# Mutating an antibody Fv against a Streptomyces DUF5133 protein

The starting design is an antibody Fv that sits across the helices of its target, a DUF5133 domain-containing protein from Streptomyces.

Target: MITPQPQILRALLARYADARIMQFENDTAANRSVLDDIAYTLCVTTGTCGIEEALATADDFLAGQQRAARAPRLSAPDTTPVSPTLAA

Starting design: VH: QVQLQQSGPRLVRPSQTLSLTCAISGDSVSSAGYADSWIRQSPSRGLEWLGRTYYTGSWNNDYAVSVKSRITVNPDTSRNQFTLQLNSVTPEDTALYYCAREIIAYRNYGVFYWGQGTLVTVSS VL: QSALTQPASVSGSPGQSITISCTGTSSDIGGYDSVSWYQQHPDKAPKVLLYDVSKRLSGVSSRFSGSKSGNTASLTISGLQAEDQADYHCSSETDSNLYVFGGGTKLTVL

Computed backbone of the complex, before any changes:
Amino acid sequence: MITPQPQILRALLARYADARIMQFENDTAANRSVLDDIAYTLCVTTGTCGIEEALATADDFLAGQQRAARAPRLSAPDTTPVSPTLAA
Amino acid sequence: QVQLQQSGPRLVRPSQTLSLTCAISGDSVSSAGYADSWIRQSPSRGLEWLGRTYYTGSWNNDYAVSVKSRITVNPDTSRNQFTLQLNSVTPEDTALYYCAREIIAYRNYGVFYWGQGTLVTVSS
Amino acid sequence: QSALTQPASVSGSPGQSITISCTGTSSDIGGYDSVSWYQQHPDKAPKVLLYDVSKRLSGVSSRFSGSKSGNTASLTISGLQAEDQADYHCSSETDSNLYVFGGGTKLTVL
């Protein structure tokens, strides 16, 4: 069961992507090890057995968070909610 | 080093099926955090993303609306390749076809690996 | 009829700065911070320069910078050099988990 705040999970996924980009730029054993360490942390954080499942689980969780945040205010993500009296 | 390698030019007649193959070296077609995609380029339309395949414990596909009824992108893990099949081609499908690899996680970070391209001409 | 609109061409003299725009909608550039920019020299495949709107790959000159406002992303090249002459493409994620490119911009260095 994933219980971390979405911000923490997004940061971890961003680190994973950065590690993939580092591997693209310079494919070394050291950069591969960084990627593997982040992959392990993702598996632990998502309660999964492999990186493929970890990424899918994280994506599903964050998509649910993003969809809820965007549904009623999709066109105006800037400041105040469009319908404050309907927020409940 | 990850490399994407494509075969040489193709001439295809209208109404036939275009089939292209992209071989991956230095990594697996099923590697997490990537999607393997086809992108074509023509003078009139520029770069046009066609679709992708990726593995998340099962195989997934996303296809551009413009070609969704005609396209299939399939992985081949035994040969470490992925393929494009585009049915019922017309001269408007004439283009330089690239295989490519996207870096994805929570979101798409862009297309980082590109093959050299395969020129496809659709003509009678 | 590209999903993202770029000017067909832009020109500048060596040492000048130029900006290439990439305009979409709230369903792509406006809704996602996933804009990438690609440089393409003649007879070569595109190569990624920037991702996430403004992040440069290592090895890409700091003369290249990216930004976005609303539905429009911009690539700025300062201190223009002859080797910057190339085609430039933008891209973005879209709603429905798809991906789109702009029509491309030919940069001429005078």

Every structure and binding outcome here is computed, with nothing measured. Numbering runs sequentially along each chain.

In CDR-H3, heavy-chain I103, Y106, Y109, F112 and Y113 line the target helix bearing L13, A17, R20, I21 and F24. Light-chain V48, Y51, L57 and S58 gather around target I21, F24 and E25. Heavy-chain A32 and Y55 reach a second target helix near E52.

## Step 1: heavy-chain I103→Y

The sequence containing I103→Y is predicted to bind far more loosely. Isoleucine rests against target R20 and I21, whereas the variant cannot be placed reliably. The larger ring may not fit there. The starting design remains the baseline, the best so far.

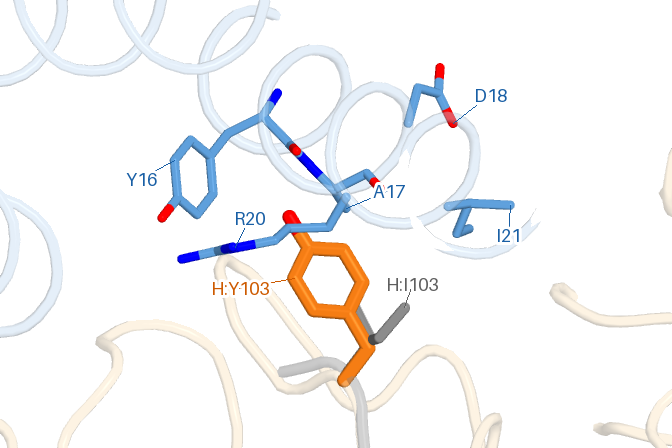
Heavy-chain I103→Y overlaid on the earlier pose, with the old side chain gray, the new orange, and target residues including R20 and I21 blue. In every panel, a dashed line is a polar contact in that particular model; a bond that most other predictions lack is treated as absent in the text.

## Step 2: heavy-chain A105→E/Y106→F

A105→E/Y106→F is expected to leave the Fv binding less tightly. In the baseline, heavy-chain A105 grazes target L13, Y16 and D59, while heavy-chain Y106 meets target L13 and L62. The variant has no dependable pose and is dropped. Glutamate might repel target D59, but neither mutation is tested alone.

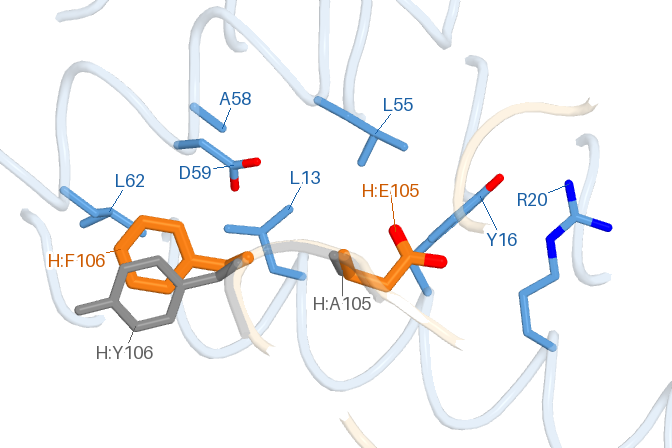
Heavy-chain A105→E/Y106→F overlaid on the earlier pose, near target L13, D59 and L62.

## Step 3: heavy-chain Y34→F/light-chain Y32→W

For the Y34→F/Y32→W variant, predicted binding improves. Heavy-chain position 34 loses its hydroxyl but keeps its ring against target R20. Light-chain position 32, previously without a steady partner, now brushes target R73, and the Fv shifts. These small changes do not reveal which mutation helps. Both enter the baseline.

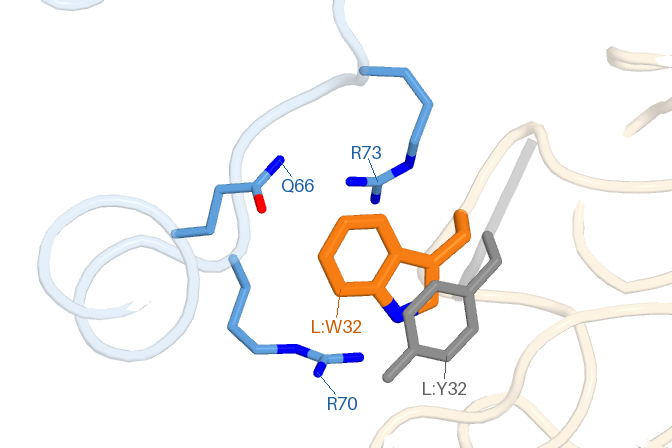
Light-chain Y32→W with target Q66, R70 and R73.

## Step 4: heavy-chain T56→R/light-chain W32→R

With T56→R/W32→R, the modelled complex seems more tightly bound. Heavy-chain T56 touches only target A56; the longer arginine lies along target L55, A56 and D59, forming a salt bridge with the aspartate. The pose adjusts, heavy-chain S31 gains a hydrogen bond to target R20, and light-chain R32 has no lasting contact. Charge pairing is a plausible explanation, though it is not isolated. Both mutations are carried forward.

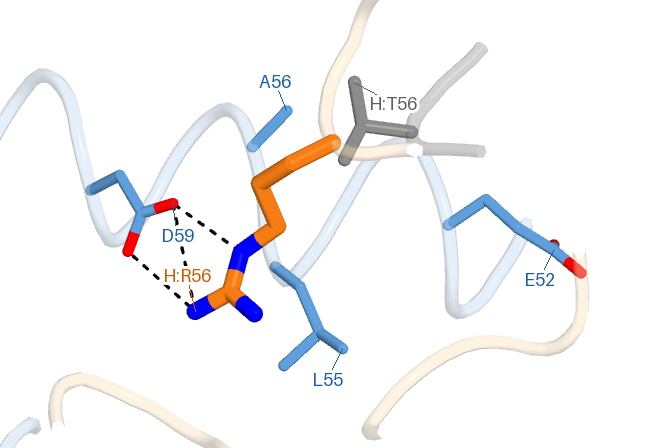
Heavy-chain T56→R with target L55, A56 and D59.

## Step 5: light-chain S96→G

The sequence containing S96→G is predicted to bind about as tightly as the baseline. Although the pose moves, neither residue steadily touches the target, so the serine side chain probably contributes little. The baseline stands.

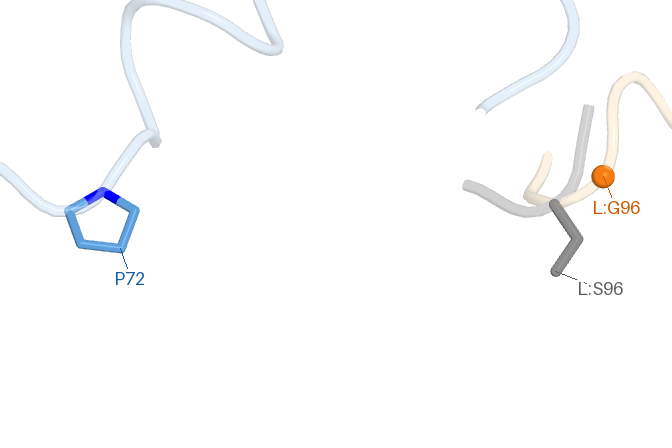
Light-chain S96→G with target P72.

## Step 6: heavy-chain F112→L/light-chain L57→M

F112→L/L57→M is expected to loosen binding. Both original residues lie against target F24, and neither replacement does. Heavy-chain L112 retains target I21, while light-chain M57 only skims target I21 and E25.

As the Fv moves, heavy-chain V2 and F34 reach target F24, but light-chain V48 leaves it, and backbone hydrogen bonds to target Y16 and E25 disappear. The new packing apparently cannot replace the old, and the pair is discarded.

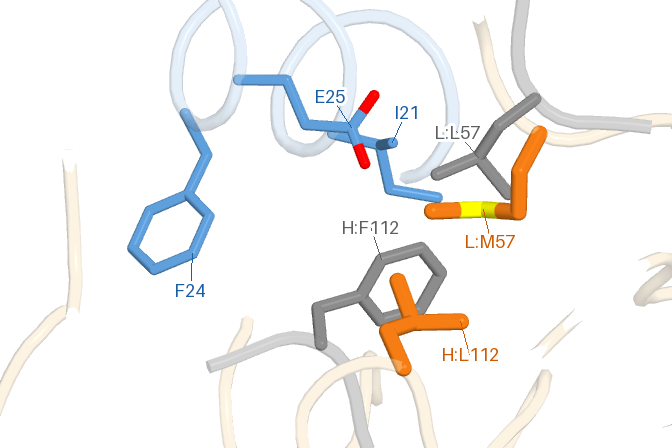
Heavy-chain F112→L/light-chain L57→M with target I21, F24 and E25.

## Step 7: heavy-chain R56→G/light-chain D95→W

For the R56→G/D95→W variant, computed binding deteriorates. Glycine gives up the salt bridge to target D59 and scarcely reaches target A56, while heavy-chain S31 loses its hydrogen bond to target R20. Light-chain position 95 merely trades a faint contact with target P72 for one with P77. Losing arginine seems the likelier cause, and neither mutation is kept.

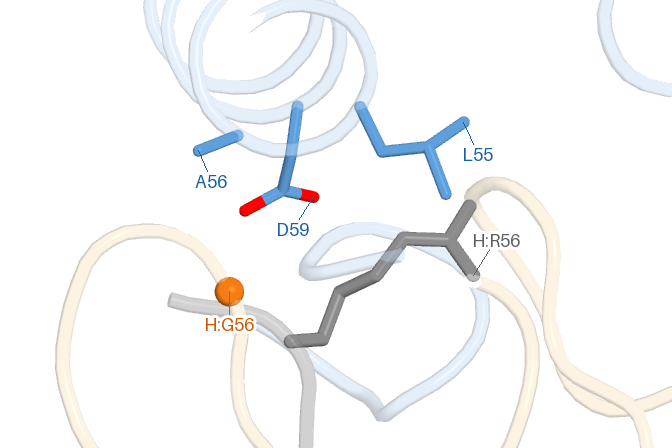
Heavy-chain R56→G with target L55, A56 and D59.

## Step 8: light-chain Y51→I/N97→E

With Y51→I/N97→E, the modelled complex seems about as tightly bound. Light-chain E97 forms a salt bridge with target R70, where asparagine only grazes target P72, and light-chain K55 pairs with target D18. However, light-chain I51 largely withdraws from target I21, and light-chain L57 leaves target F24 and E25. Gains and losses may cancel. The baseline is unchanged.

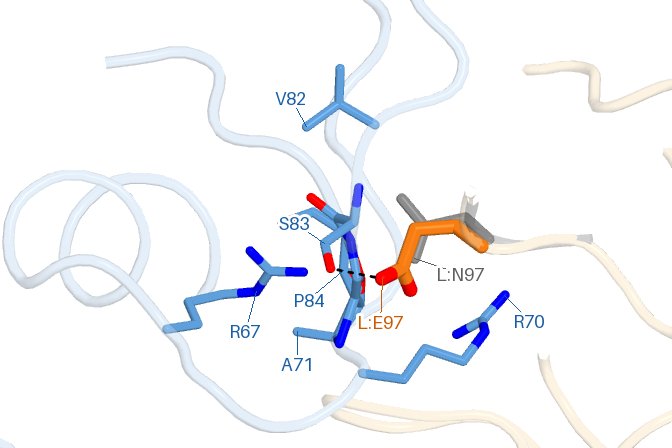
Light-chain N97→E near target R67 and R70, with the old binder overlaid on the new pose.

## Step 9: heavy-chain Y106→T

The sequence containing Y106→T binds with essentially unchanged predicted tightness. The baseline tyrosine now contacts target R10 and L13; threonine keeps only the latter. The aromatic ring therefore appears dispensable, but the mutation is not adopted.

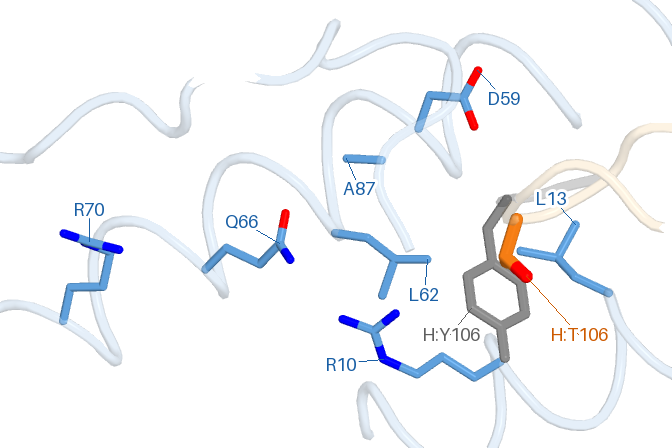
Heavy-chain Y106→T with target R10, L13 and L62.

## Step 10: heavy-chain R56→V/light-chain D95→H

R56→V/D95→H is expected to leave the Fv binding much less tightly. Valine retains target A56 but loses L55 and the D59 salt bridge. Light-chain H95 settles against target P77 in the altered pose. As in step 7, a short, uncharged residue seems a poor substitute for arginine, although the accompanying mutation may share responsibility. The baseline stays.

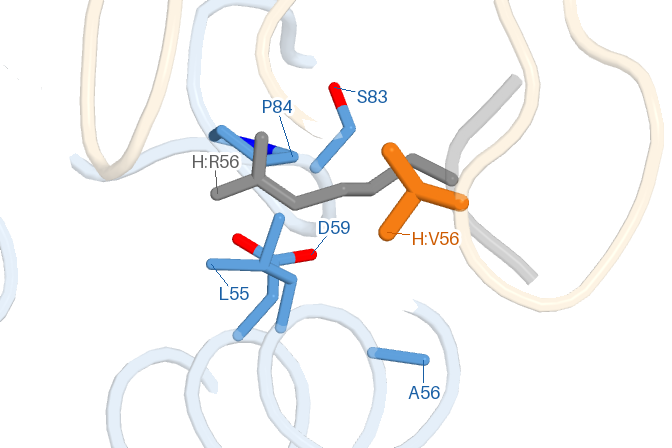
Heavy-chain R56→V with target L55, A56 and D59.

## Step 11: heavy-chain F112→Y

For the F112→Y variant, predicted binding persists roughly unchanged. Tyrosine preserves the packing against target I21 and F24, suggesting that either ring serves. Light-chain Y51 gains a hydrogen bond to target D18, while light-chain V48 loses target F24. The baseline keeps phenylalanine.

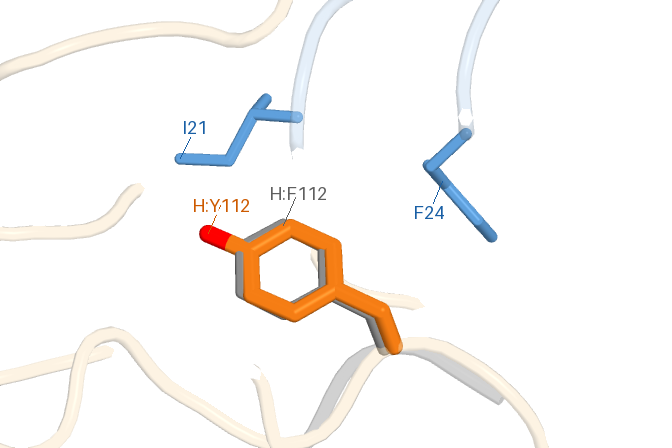
Heavy-chain F112→Y with target I21 and F24.

## Step 12: heavy-chain Y106→L

With Y106→L, the modelled complex seems more tightly bound. Leucine contacts target R10 and L13 just as tyrosine does, but its neighbours resettle: heavy-chain A105 moves from target L13 to A17, and heavy-chain Y109 adds target I21. Smaller than tyrosine yet longer and more hydrophobic than threonine, leucine may let the loop fit the helix better. This variant becomes the baseline.

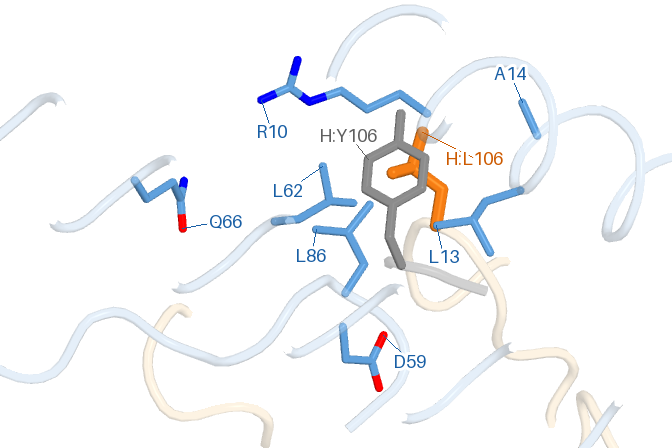
Heavy-chain Y106→L with target R10, L13 and A14.

## Step 13: heavy-chain Y109→W/F112→Y

The sequence containing Y109→W/F112→Y is predicted to bind far more loosely. Tryptophan keeps target A17 and I21 and adds A14. Heavy-chain Y112 retains target I21 and F24, while light-chain V48 again loses target F24. These contacts hardly explain so large a decline. Since F112→Y alone is tolerated on the previous baseline, suspicion falls on the bulky tryptophan or the combination. Neither mutation is retained.

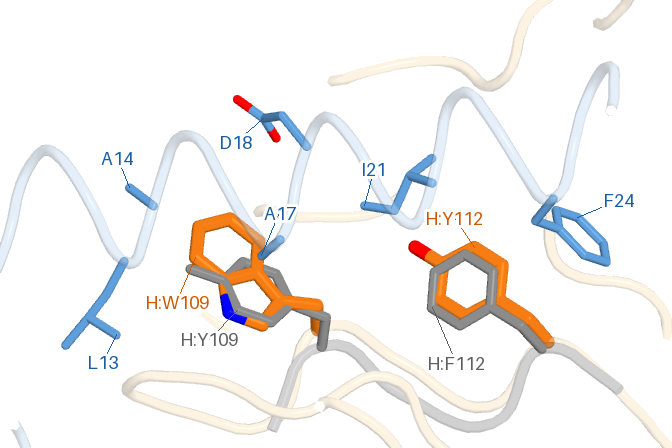
Heavy-chain Y109→W/F112→Y with target A14, A17, I21 and F24.

## Step 14: heavy-chain R56→G/R107→K

R56→G/R107→K is expected to weaken binding. Glycine again replaces arginine's packing and salt bridge with glancing contacts, while heavy-chain position 107 exchanges a slight touch on target A87 for one on R73. Heavy-chain Y54 and N60 gain hydrogen bonds to target R73 and S75, apparently without compensating. The baseline holds.

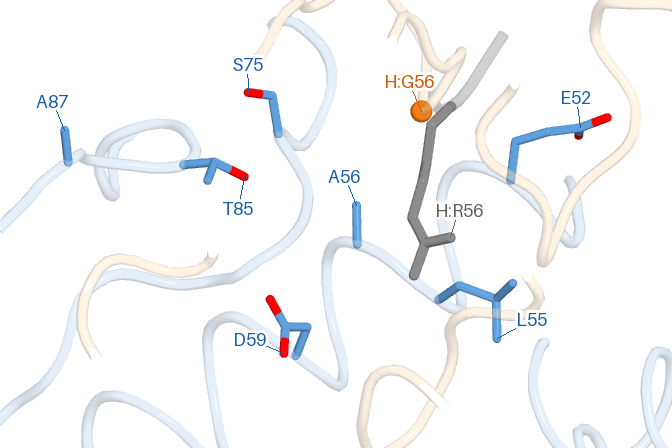
Heavy-chain R56→G with target L55, A56, D59 and S75.

## Step 15: heavy-chain R52→Y

For the R52→Y variant, predicted binding deteriorates sharply, and no reliable pose emerges. This arginine has no steady target partner, so direct contacts offer no explanation; it may instead support the Fv's own loops. The mutation is rejected.

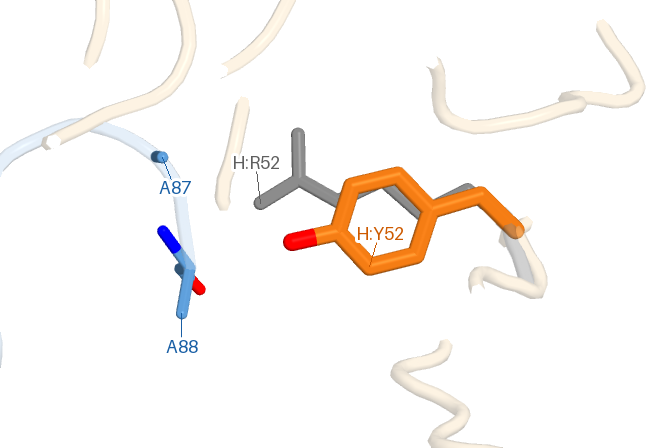
Heavy-chain R52→Y overlaid on the earlier pose, with target A87 and A88.

## Heavy-chain Y34→F/T56→R/Y106→L with light-chain Y32→R

The best design overall comes from step 12 and is predicted to bind far better than the start, through a confidently modelled interface.

Final design: VH: QVQLQQSGPRLVRPSQTLSLTCAISGDSVSSAGFADSWIRQSPSRGLEWLGRTYYRGSWNNDYAVSVKSRITVNPDTSRNQFTLQLNSVTPEDTALYYCAREIIALRNYGVFYWGQGTLVTVSS VL: QSALTQPASVSGSPGQSITISCTGTSSDIGGRDSVSWYQQHPDKAPKVLLYDVSKRLSGVSSRFSGSKSGNTASLTISGLQAEDQADYHCSSETDSNLYVFGGGTKLTVL

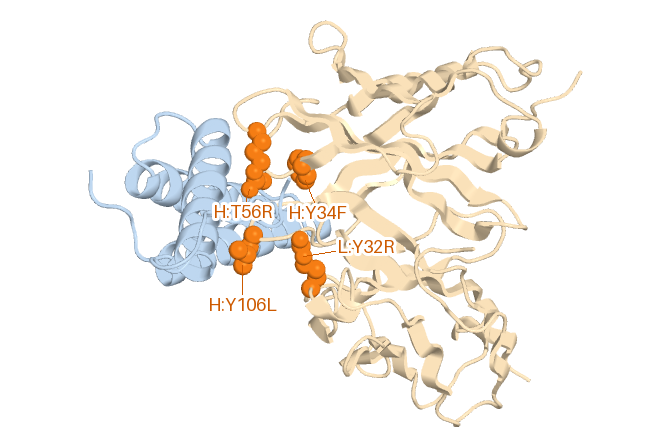
The whole final complex, with the target pale blue, the Fv pale orange, and side chains that differ from the start as orange spheres.

## What this target wants

The predictions favor close hydrophobic packing along target L13, A17, I21 and F24. On the heavy chain, that means isoleucine at 103, leucine at 106, tyrosine at 109, and phenylalanine or possibly tyrosine at 112. Light-chain L57 helps cover target F24.

They also favor a long, positive side chain at heavy-chain 56, where arginine pairs with target D59, although every change there comes with a second mutation. Heavy-chain S31, A32 and F34 hold target R20, and light-chain S58 hydrogen-bonds to target E25.

The models argue against a bulky ring at heavy-chain 103 and probably a larger one at 109, against shortening heavy-chain R56 or replacing heavy-chain R52 with tyrosine, and against disturbing the cluster around target F24. Variants altered at light-chain 95 to 97 show no predicted gain, even when they add a salt bridge.